# Designing a minibinder against RNA polymerase subunit sigma-70

The target is RNA polymerase subunit sigma-70 from Ignavibacteriota.

Target sequence: MHEKESQVIEFTILFNKYKKRLYNYAVKMIGDKMTADDVVQDVFIKLFQSMNSIHNKQSIQFWLFKTARNEMLAFFRNTKNKKLYSEAVDLDEIEIQAPDLLSEQIENIELSKIIYNELKLMSLEFQEVFVLREYSGLTYKEISSLLDIDEDLVKSRLYKARQKLIGKISKLVE

Starting binder: DIRELLEKFSKFKNFDDLFDVLFEMFQKEYPDFDFSKDPSSLSPEEREIFREFARSVIEILEEME

Folding the sequences together gives this model.
Amino acid sequence: MHEKESQVIEFTILFNKYKKRLYNYAVKMIGDKMTADDVVQDVFIKLFQSMNSIHNKQSIQFWLFKTARNEMLAFFRNTKNKKLYSEAVDLDEIEIQAPDLLSEQIENIELSKIIYNELKLMSLEFQEVFVLREYSGLTYKEISSLLDIDEDLVKSRLYKARQKLIGKISKLVE
Amino acid sequence: DIRELLEKFSKFKNFDDLFDVLFEMFQKEYPDFDFSKDPSSLSPEEREIFREFARSVIEILEEME
Repeated sequence: MHEKESQVIEFTILFNKYKKRLYNYAVKMIGDKMTADDVVQDVFIKLFQSMNSIHNKQSIQFWLFKTARNEMLAFFRNTKNKKLYSEAVDLDEIEIQAPDLLSEQIENIELSKIIYNELKLMSLEFQEVFVLREYSGLTYKEISSLLDIDEDLVKSRLYKARQKLIGKISKLVE
Repeated sequence: DIRELLEKFSKFKNFDDLFDVLFEMFQKEYPDFDFSKDPSSLSPEEREIFREFARSVIEILEEME
């Protein structure tokens, strides 16, 4: 009884600590809010099932993001084509179901749509590093470990991703 | 100075949060501008507002290291 309550408390702390960062990763990579929610839910279900086998909190973040990445990679393989999936679920097809946040208004801002579409058109290697850094807040070292690439490659991919976005936006101001 | 303020927050906020702050500042400054309008359909005056907004987003991207 008390062990179960302590496990639930620890899970709730971890859930609240990481849910937004994991959601930001999933939604920016997948482009669909409902699918991103499902990925995040599956990750936390697996966390709850595996909590006793994870020995320290420093490895919890790595485990969560690695698990989320594995879920998304499997999703991309099953949908046959990431580009076709992105086209089927765009911002115009995601209707506002209830008024709640200013962020919903920003989804309709043309510049925001252009930036998001450019991000989705990047190859996964550039998109993923940008999203992990700029939306999920991982450090260069944490991204390096997660993706099994050198920190210099992380920095190079981030630079190229930023330049692609800047290049797209710069053409709009002509 | 909006650039100096955004620089202090860029290390700790995700891009959507910074975009939201910038948009609210522009919406207050230009309340009649339709930010959902396609850039190709903008008047010369509207296009200059759009350019100012887009340049500010570029500055955010350049300062997110």

Every structure and binding outcome here comes from computation rather than measurement.

## The binder's second helix

If the binder takes on F19R/D20N/E24L, its engagement with the target will likely be severely impaired relative to the parent, the best design so far. Binder F19 normally rests among target I106, I109, L111 and S112, with binder D20 against I106. The variant has no reliable pose, plausibly because charged arginine suits this greasy patch poorly.

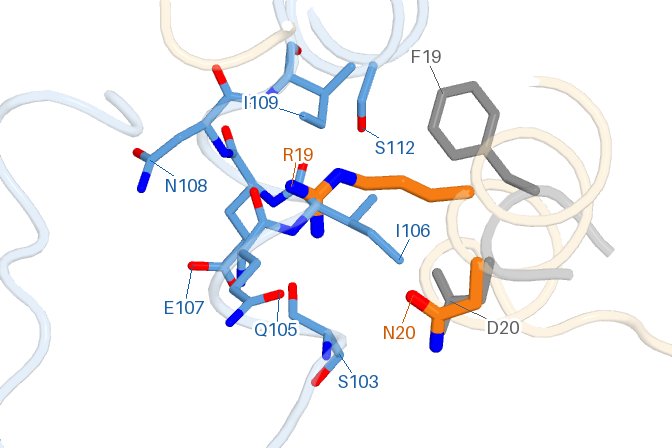
F19R/D20N overlaid on the parent's pose near target I106, I109 and S112, with old side chains gray, new ones orange and target residues blue. The close-ups each come from a single predicted structure, whose polar contacts are dashed; the text goes by what most predictions agree on, which may be fewer bonds.

The binder bearing D16G/R51Y/L61V is predicted to fall far below the parent. In the parent, D16 forms a salt bridge with target K28, R51 hydrogen-bonds to the target backbone at V173 and E174, and L61 lies against target F130, L165 and I166. These replacements change all three sites, and the variant's placement is uncertain.

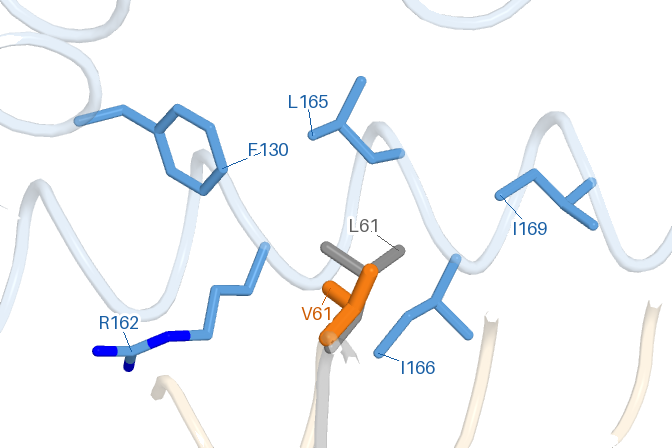
L61V overlaid on the parent's pose near target F130, L165 and I166.

When introduced into this binder, F19T/E24A greatly weakens predicted binding. Small, polar T19 keeps no steady contact, the binder shifts, and its F15 loses a backbone hydrogen bond to target E134. Position 24 has no stable contact before or after, so losing the ring at 19 is the likelier cause.

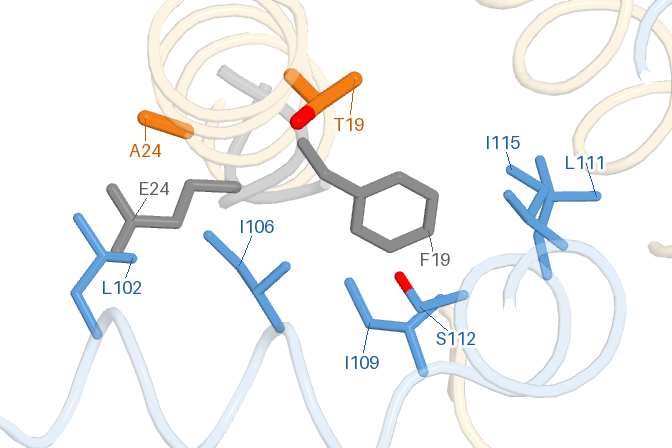
F19T/E24A with target I106, I109, L111 and S112.

## The loops and the third helix

With D38P/R51K/E65P, engagement will likely be enhanced, and this variant becomes the parent. P38 removes a negative charge beside target E110. K51 still touches target V173 and bonds to the E174 backbone. Where E65 only grazed the target, the backbone of P65 hydrogen-bonds to target R133 and R162. Charge relief and terminal bonding may both help, but the round cannot separate them.

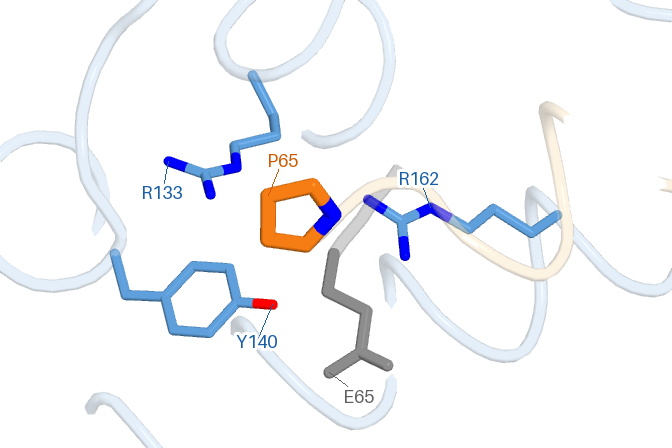
E65P with target R133, Y140 and R162.

The binder bearing D16P/F19M/F23D/L61F does far worse than the parent in prediction, with no dependable pose. Proline gives up the salt bridge to target K28, methionine replaces the ring at 19, and aspartate brings charge to where F23 meets target Q105 and I109. Phenylalanine may also crowd the site that holds L61.

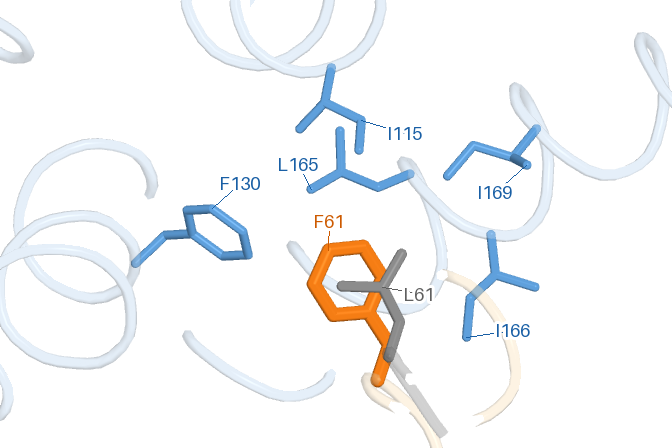
L61F with target F130, L165, I166 and I169.

Introducing N14H/K51I/F53M/I58L sharply impairs modelled binding. The parent's N14 is peripheral, but its K51 bonds to target E174, F53 covers target L111, and I58 fits against target I166, I169 and S170. The new third-helix residues are all hydrophobic, yet no convincing complex emerges, which suggests that shape or the lysine's bond matters too.

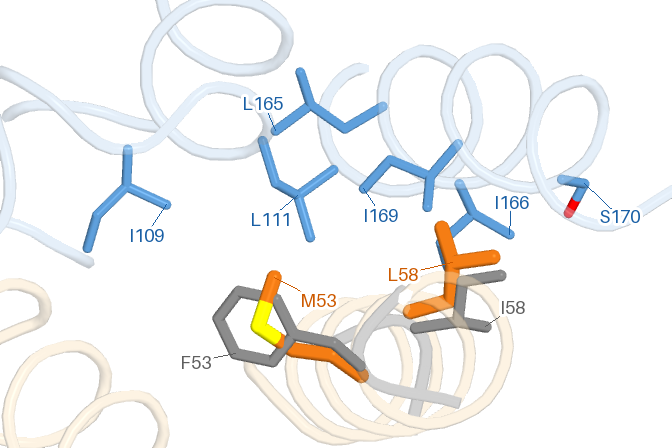
I58L and F53M overlaid on the parent's pose near target L111, I166 and I169.

If the binder takes on K13M/K37N/R55K/L61I, engagement will likely be much poorer. In the parent, K13 touches target G137, K37 brushes target E110 and R55 lies on target V173. The variant cannot be placed reliably. Isoleucine branches closer to the backbone than leucine and may fit poorly at 61, though any of the replacements could contribute.

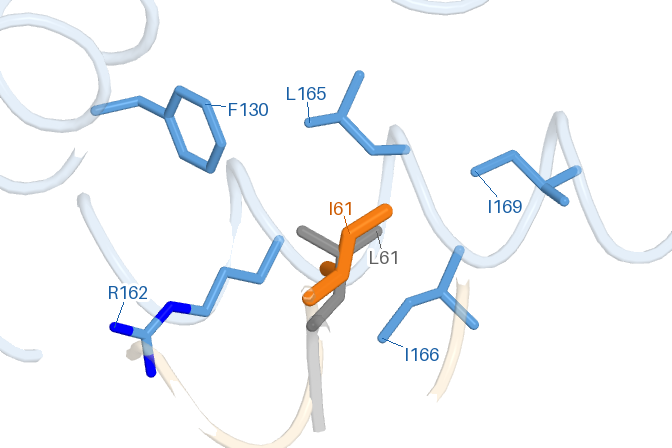
L61I overlaid on the parent's pose near target F130, L165 and I166.

The binder bearing F19H/D20N/F35H/F53L is expected to underperform the parent by a wide margin, and its pose is unresolved. Histidine keeps a ring at 19 but offers polar nitrogens to the target's aliphatic patch. Also changed are binder F35, whose backbone pairs with target E110, and F53, which covers target L111.

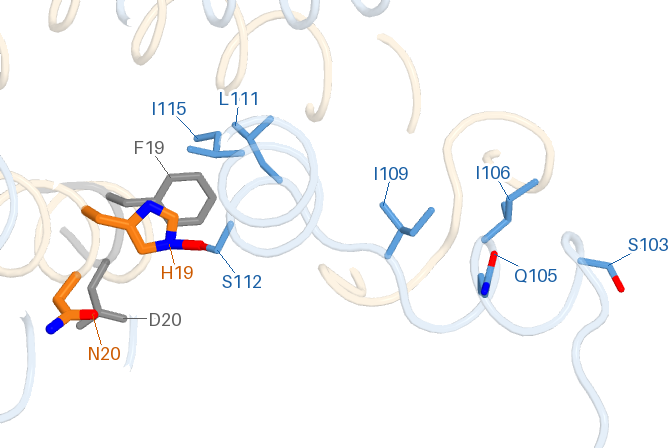
F19H/D20N with target I106, I109, L111 and S112.

## Contacts near target E134 and V173

When introduced, F15R/D17E/E24D/R55M greatly impairs predicted binding. Binder F15 lies against target I115, E134 and Y135. R15 instead forms a salt bridge with E134, but sits near the like charge of target R162. The pose shifts, binder F19 leaves target I106, I109 and S112, and M55 loses target V173. E17 and D24 make no steady contact. The new salt bridge apparently cannot repay the lost packing.

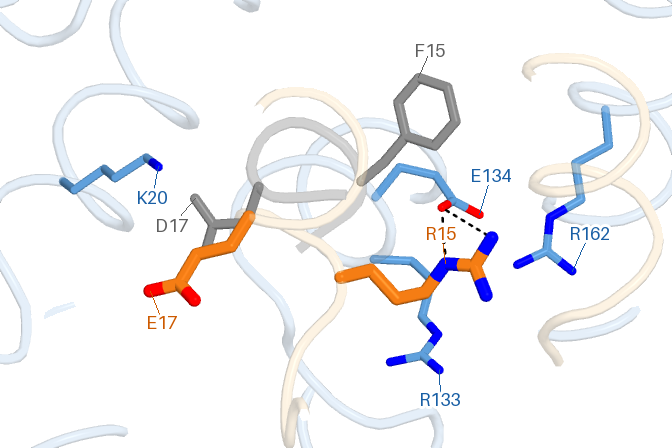
F15R/D17E, with the parent overlaid on the new pose, near target R133, E134 and R162.

With F15L/K51H/R55E/E62D, engagement will likely suffer badly, and no trustworthy pose appears. Leucine offers less surface than F15 to target I115 and Y135. The binder also loses both long, basic side chains on target V173, and E55 could repel the neighboring E174. Binder E62 only skims target I166 in the parent.

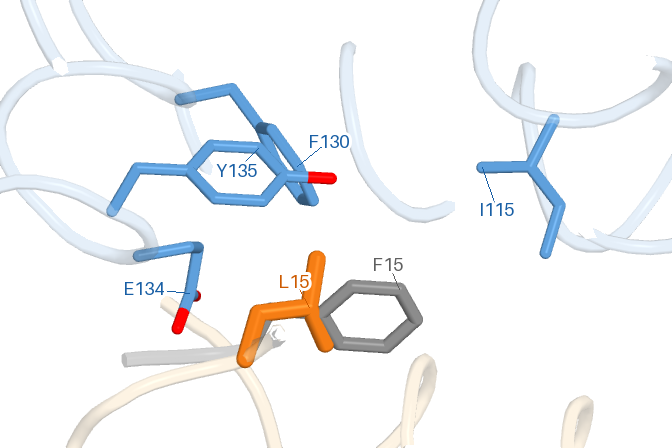
F15L overlaid on the parent's pose near target I115, E134 and Y135.

The binder bearing K51M/I58L/M64Q is predicted to trail the parent by far, without a settled pose. Methionine lacks the amine with which K51 can bond to target E174, and glutamine puts a polar group where M64 rests on target E134. Leucine may misfit at 58, although I58L again comes with other replacements.

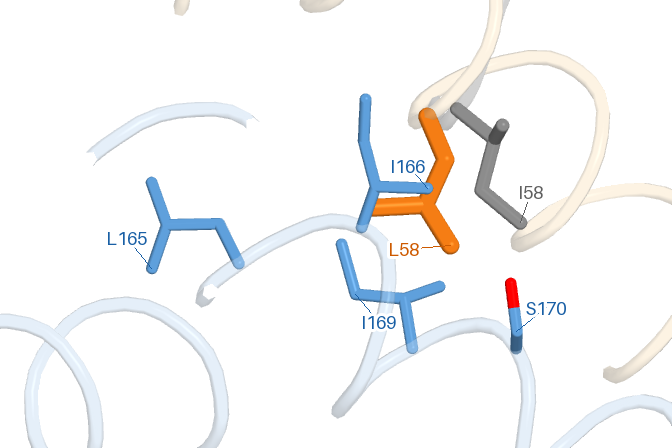
I58L overlaid on the parent's pose near target I166, I169 and S170.

Introducing N14F/F50L impairs modelled binding. F14 settles against target E134 and G137, improving on the asparagine's glancing contact, but L50 no longer reaches target L111 and L172. A gain at the rim seems not to offset the loss of a ring between these leucines.

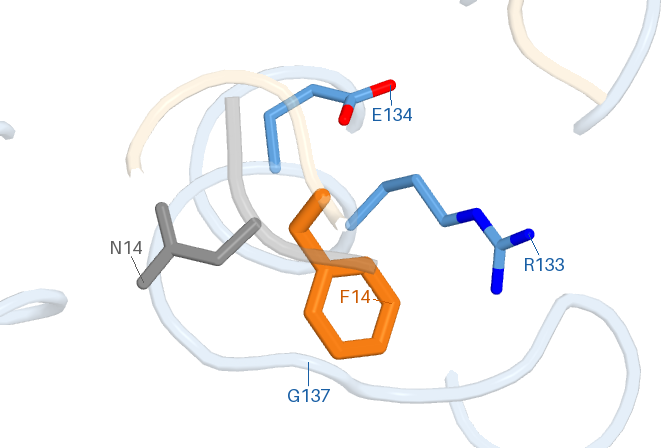
N14F, with the parent overlaid on the new pose, near target R133, E134 and G137.

## The target's I109 region and the binder's C-terminus

If the binder takes on F35V/P65S, engagement will likely be greatly impaired. V35 keeps the backbone bond to target E110 and adds contact with I109, while binder N14 and P39 gain target Y135 and I114, respectively. However, S65 loses the bonds to target R133 and R162, and binder F19 leaves target I106. A more flexible terminus may contribute, but these mixed changes do not fully explain so large a drop.

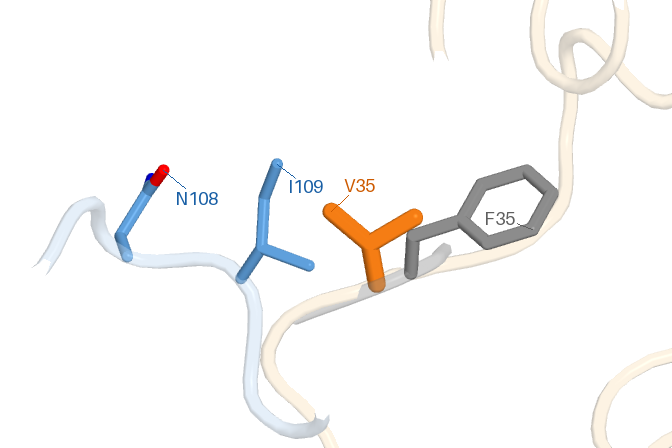
F35V with target N108 and I109.

The binder bearing F15R/D20N/F23Y/I58V falls well short of the parent in prediction and has no credible pose. Arginine again displaces the ring at 15, and N20 alters the contact with target I106. Tyrosine adds a hydroxyl near target I109, while valine may underfill the space beside target I166 and I169.

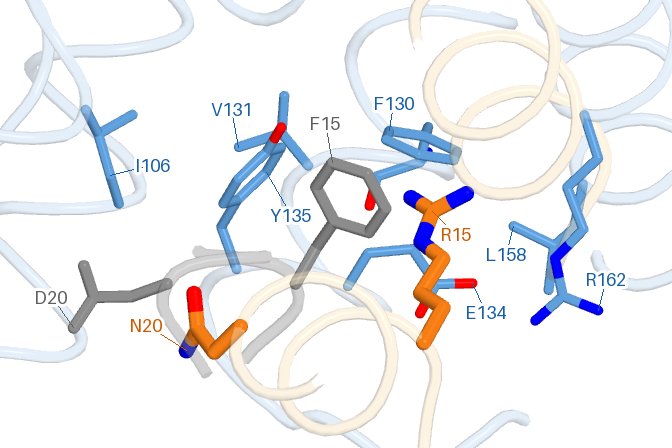
F15R/D20N overlaid on the parent's pose near target I106, E134, Y135 and R162.

When introduced, F23W/S36T/P39A/P65K severely weakens predicted binding, leaving the pose in doubt. Tryptophan may be too bulky beside target I109. Binder S36 only brushes the target, but alanine shrinks the side chain resting on target E110, and lysine brings positive charge toward target R133 and R162.

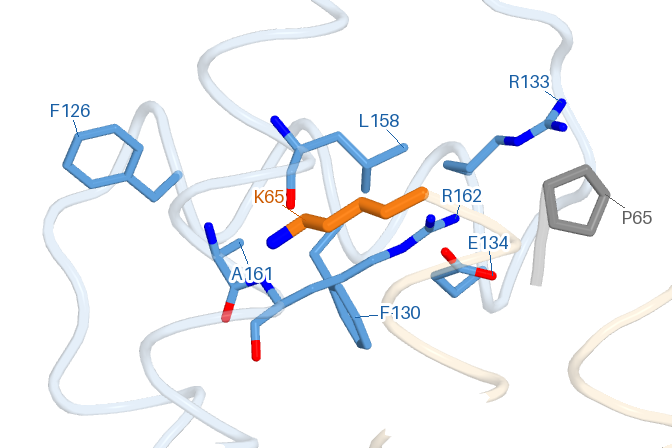
P65K overlaid on the parent's pose near target R133, E134 and R162.

With F23L/M64L, engagement will likely improve, and this variant becomes the parent. L23 keeps target I109 while giving up Q105. L64 preserves the contact with target E134 and the backbone bond to R162. Elsewhere, binder F35 gains target I109 and F15 loses target I115. Compact hydrophobic residues may fit more comfortably here, though the contacts show no clear reason for the gain.

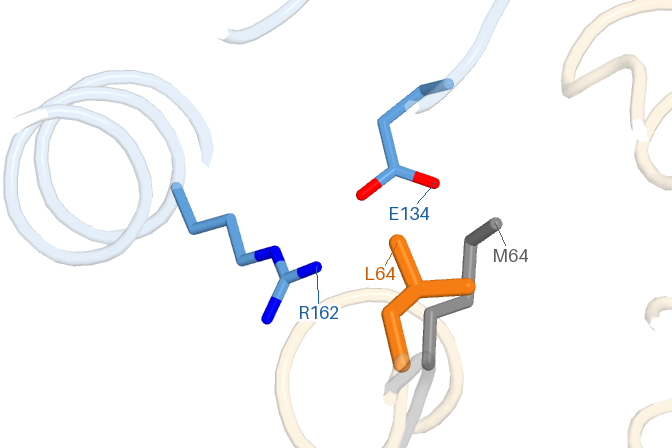
M64L with target E134 and R162.

The binder bearing F19A/S36N/R55E/E62G is expected to do far worse than the parent and cannot be docked with confidence. Alanine removes the ring that now spans target I106, I109, L111, S112 and I115. Binder S36 and E62 make only light contacts, but glycine may loosen the third helix, and E55 again puts an acid near the target's C-terminus.

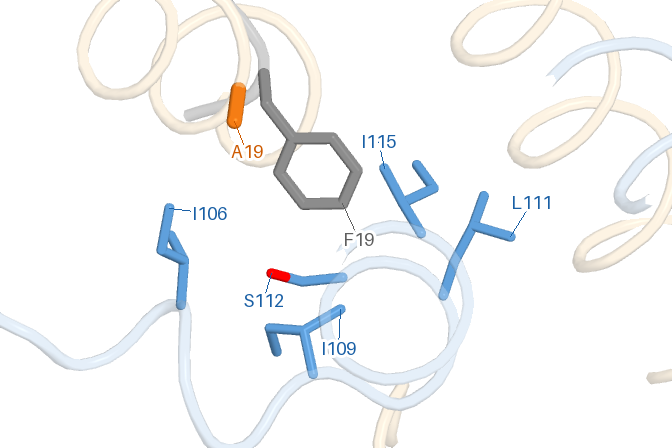
F19A overlaid on the parent's pose near target I106, I109, L111 and I115.

Introducing F9L/F12Y/D16S/P39V improves predicted binding, and all four replacements are kept. L9 and Y12 have no steady target contact. S16 gives up the salt bridge to target K28 and contact with I106, stays on Y135, and takes over from F15 the backbone pairing with E134. Binder F15 trades target Y135 for I115 and F130, while F19 lets go of I115. V39 stays on target E110 and adds a backbone hydrogen bond, plausibly through the amide hydrogen that proline lacks. No one replacement can be credited.

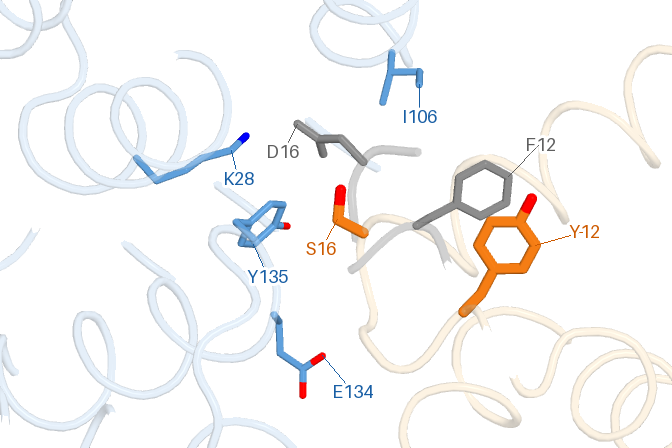
D16S and F12Y with target K28, I106, E134 and Y135.

## What the target wants

The best design combines D38P/R51K/E65P, F23L/M64L and F9L/F12Y/D16S/P39V. It is predicted to bind far better than the starting binder, with a confidently modelled interface.

Final binder: DIRELLEKLSKYKNFSDLFDVLLEMFQKEYPDFDFSKPVSSLSPEEREIFKEFARSVIEILEELP

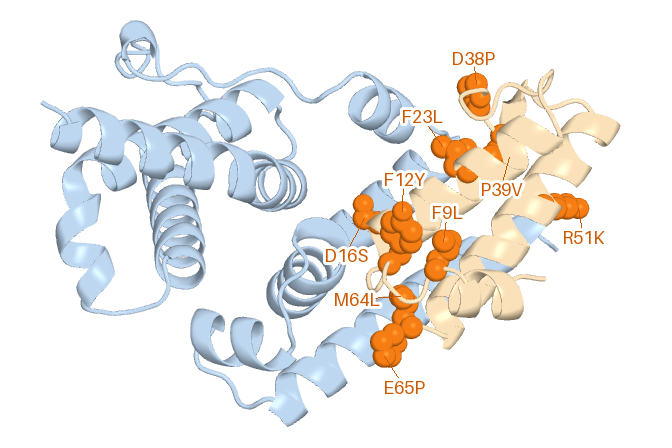
The final complex, with the target pale blue, the binder pale orange and side chains that differ from the start as orange spheres.

Because every round combines replacements, preferences at individual positions are inferences. The predictions favor a closely fitted hydrophobic core. Binder F15 covers target I115 and F130, while F19, F50, F53 and V57 gather around target L111, and L23 and F35 meet target I109. Along the target's last helix, binder I58 and L61 fit against I166 and its neighbors, and even similar residues at these positions appear only in poorer variants.

At the edges, the predictions favor backbone hydrogen bonds: from binder S16 to target E134, from F35 and V39 to target E110, and from L64 and P65 to target R162. Long, basic side chains at binder 51 and 55 suit the area around target V173, whereas the salt bridge to target K28 appears dispensable.

The predictions argue against replacing the phenylalanines at binder 15, 19 and 50, and against enlarging or charging position 23. They also disfavor an acid beside target E110 or V173, and a positive charge near target R162.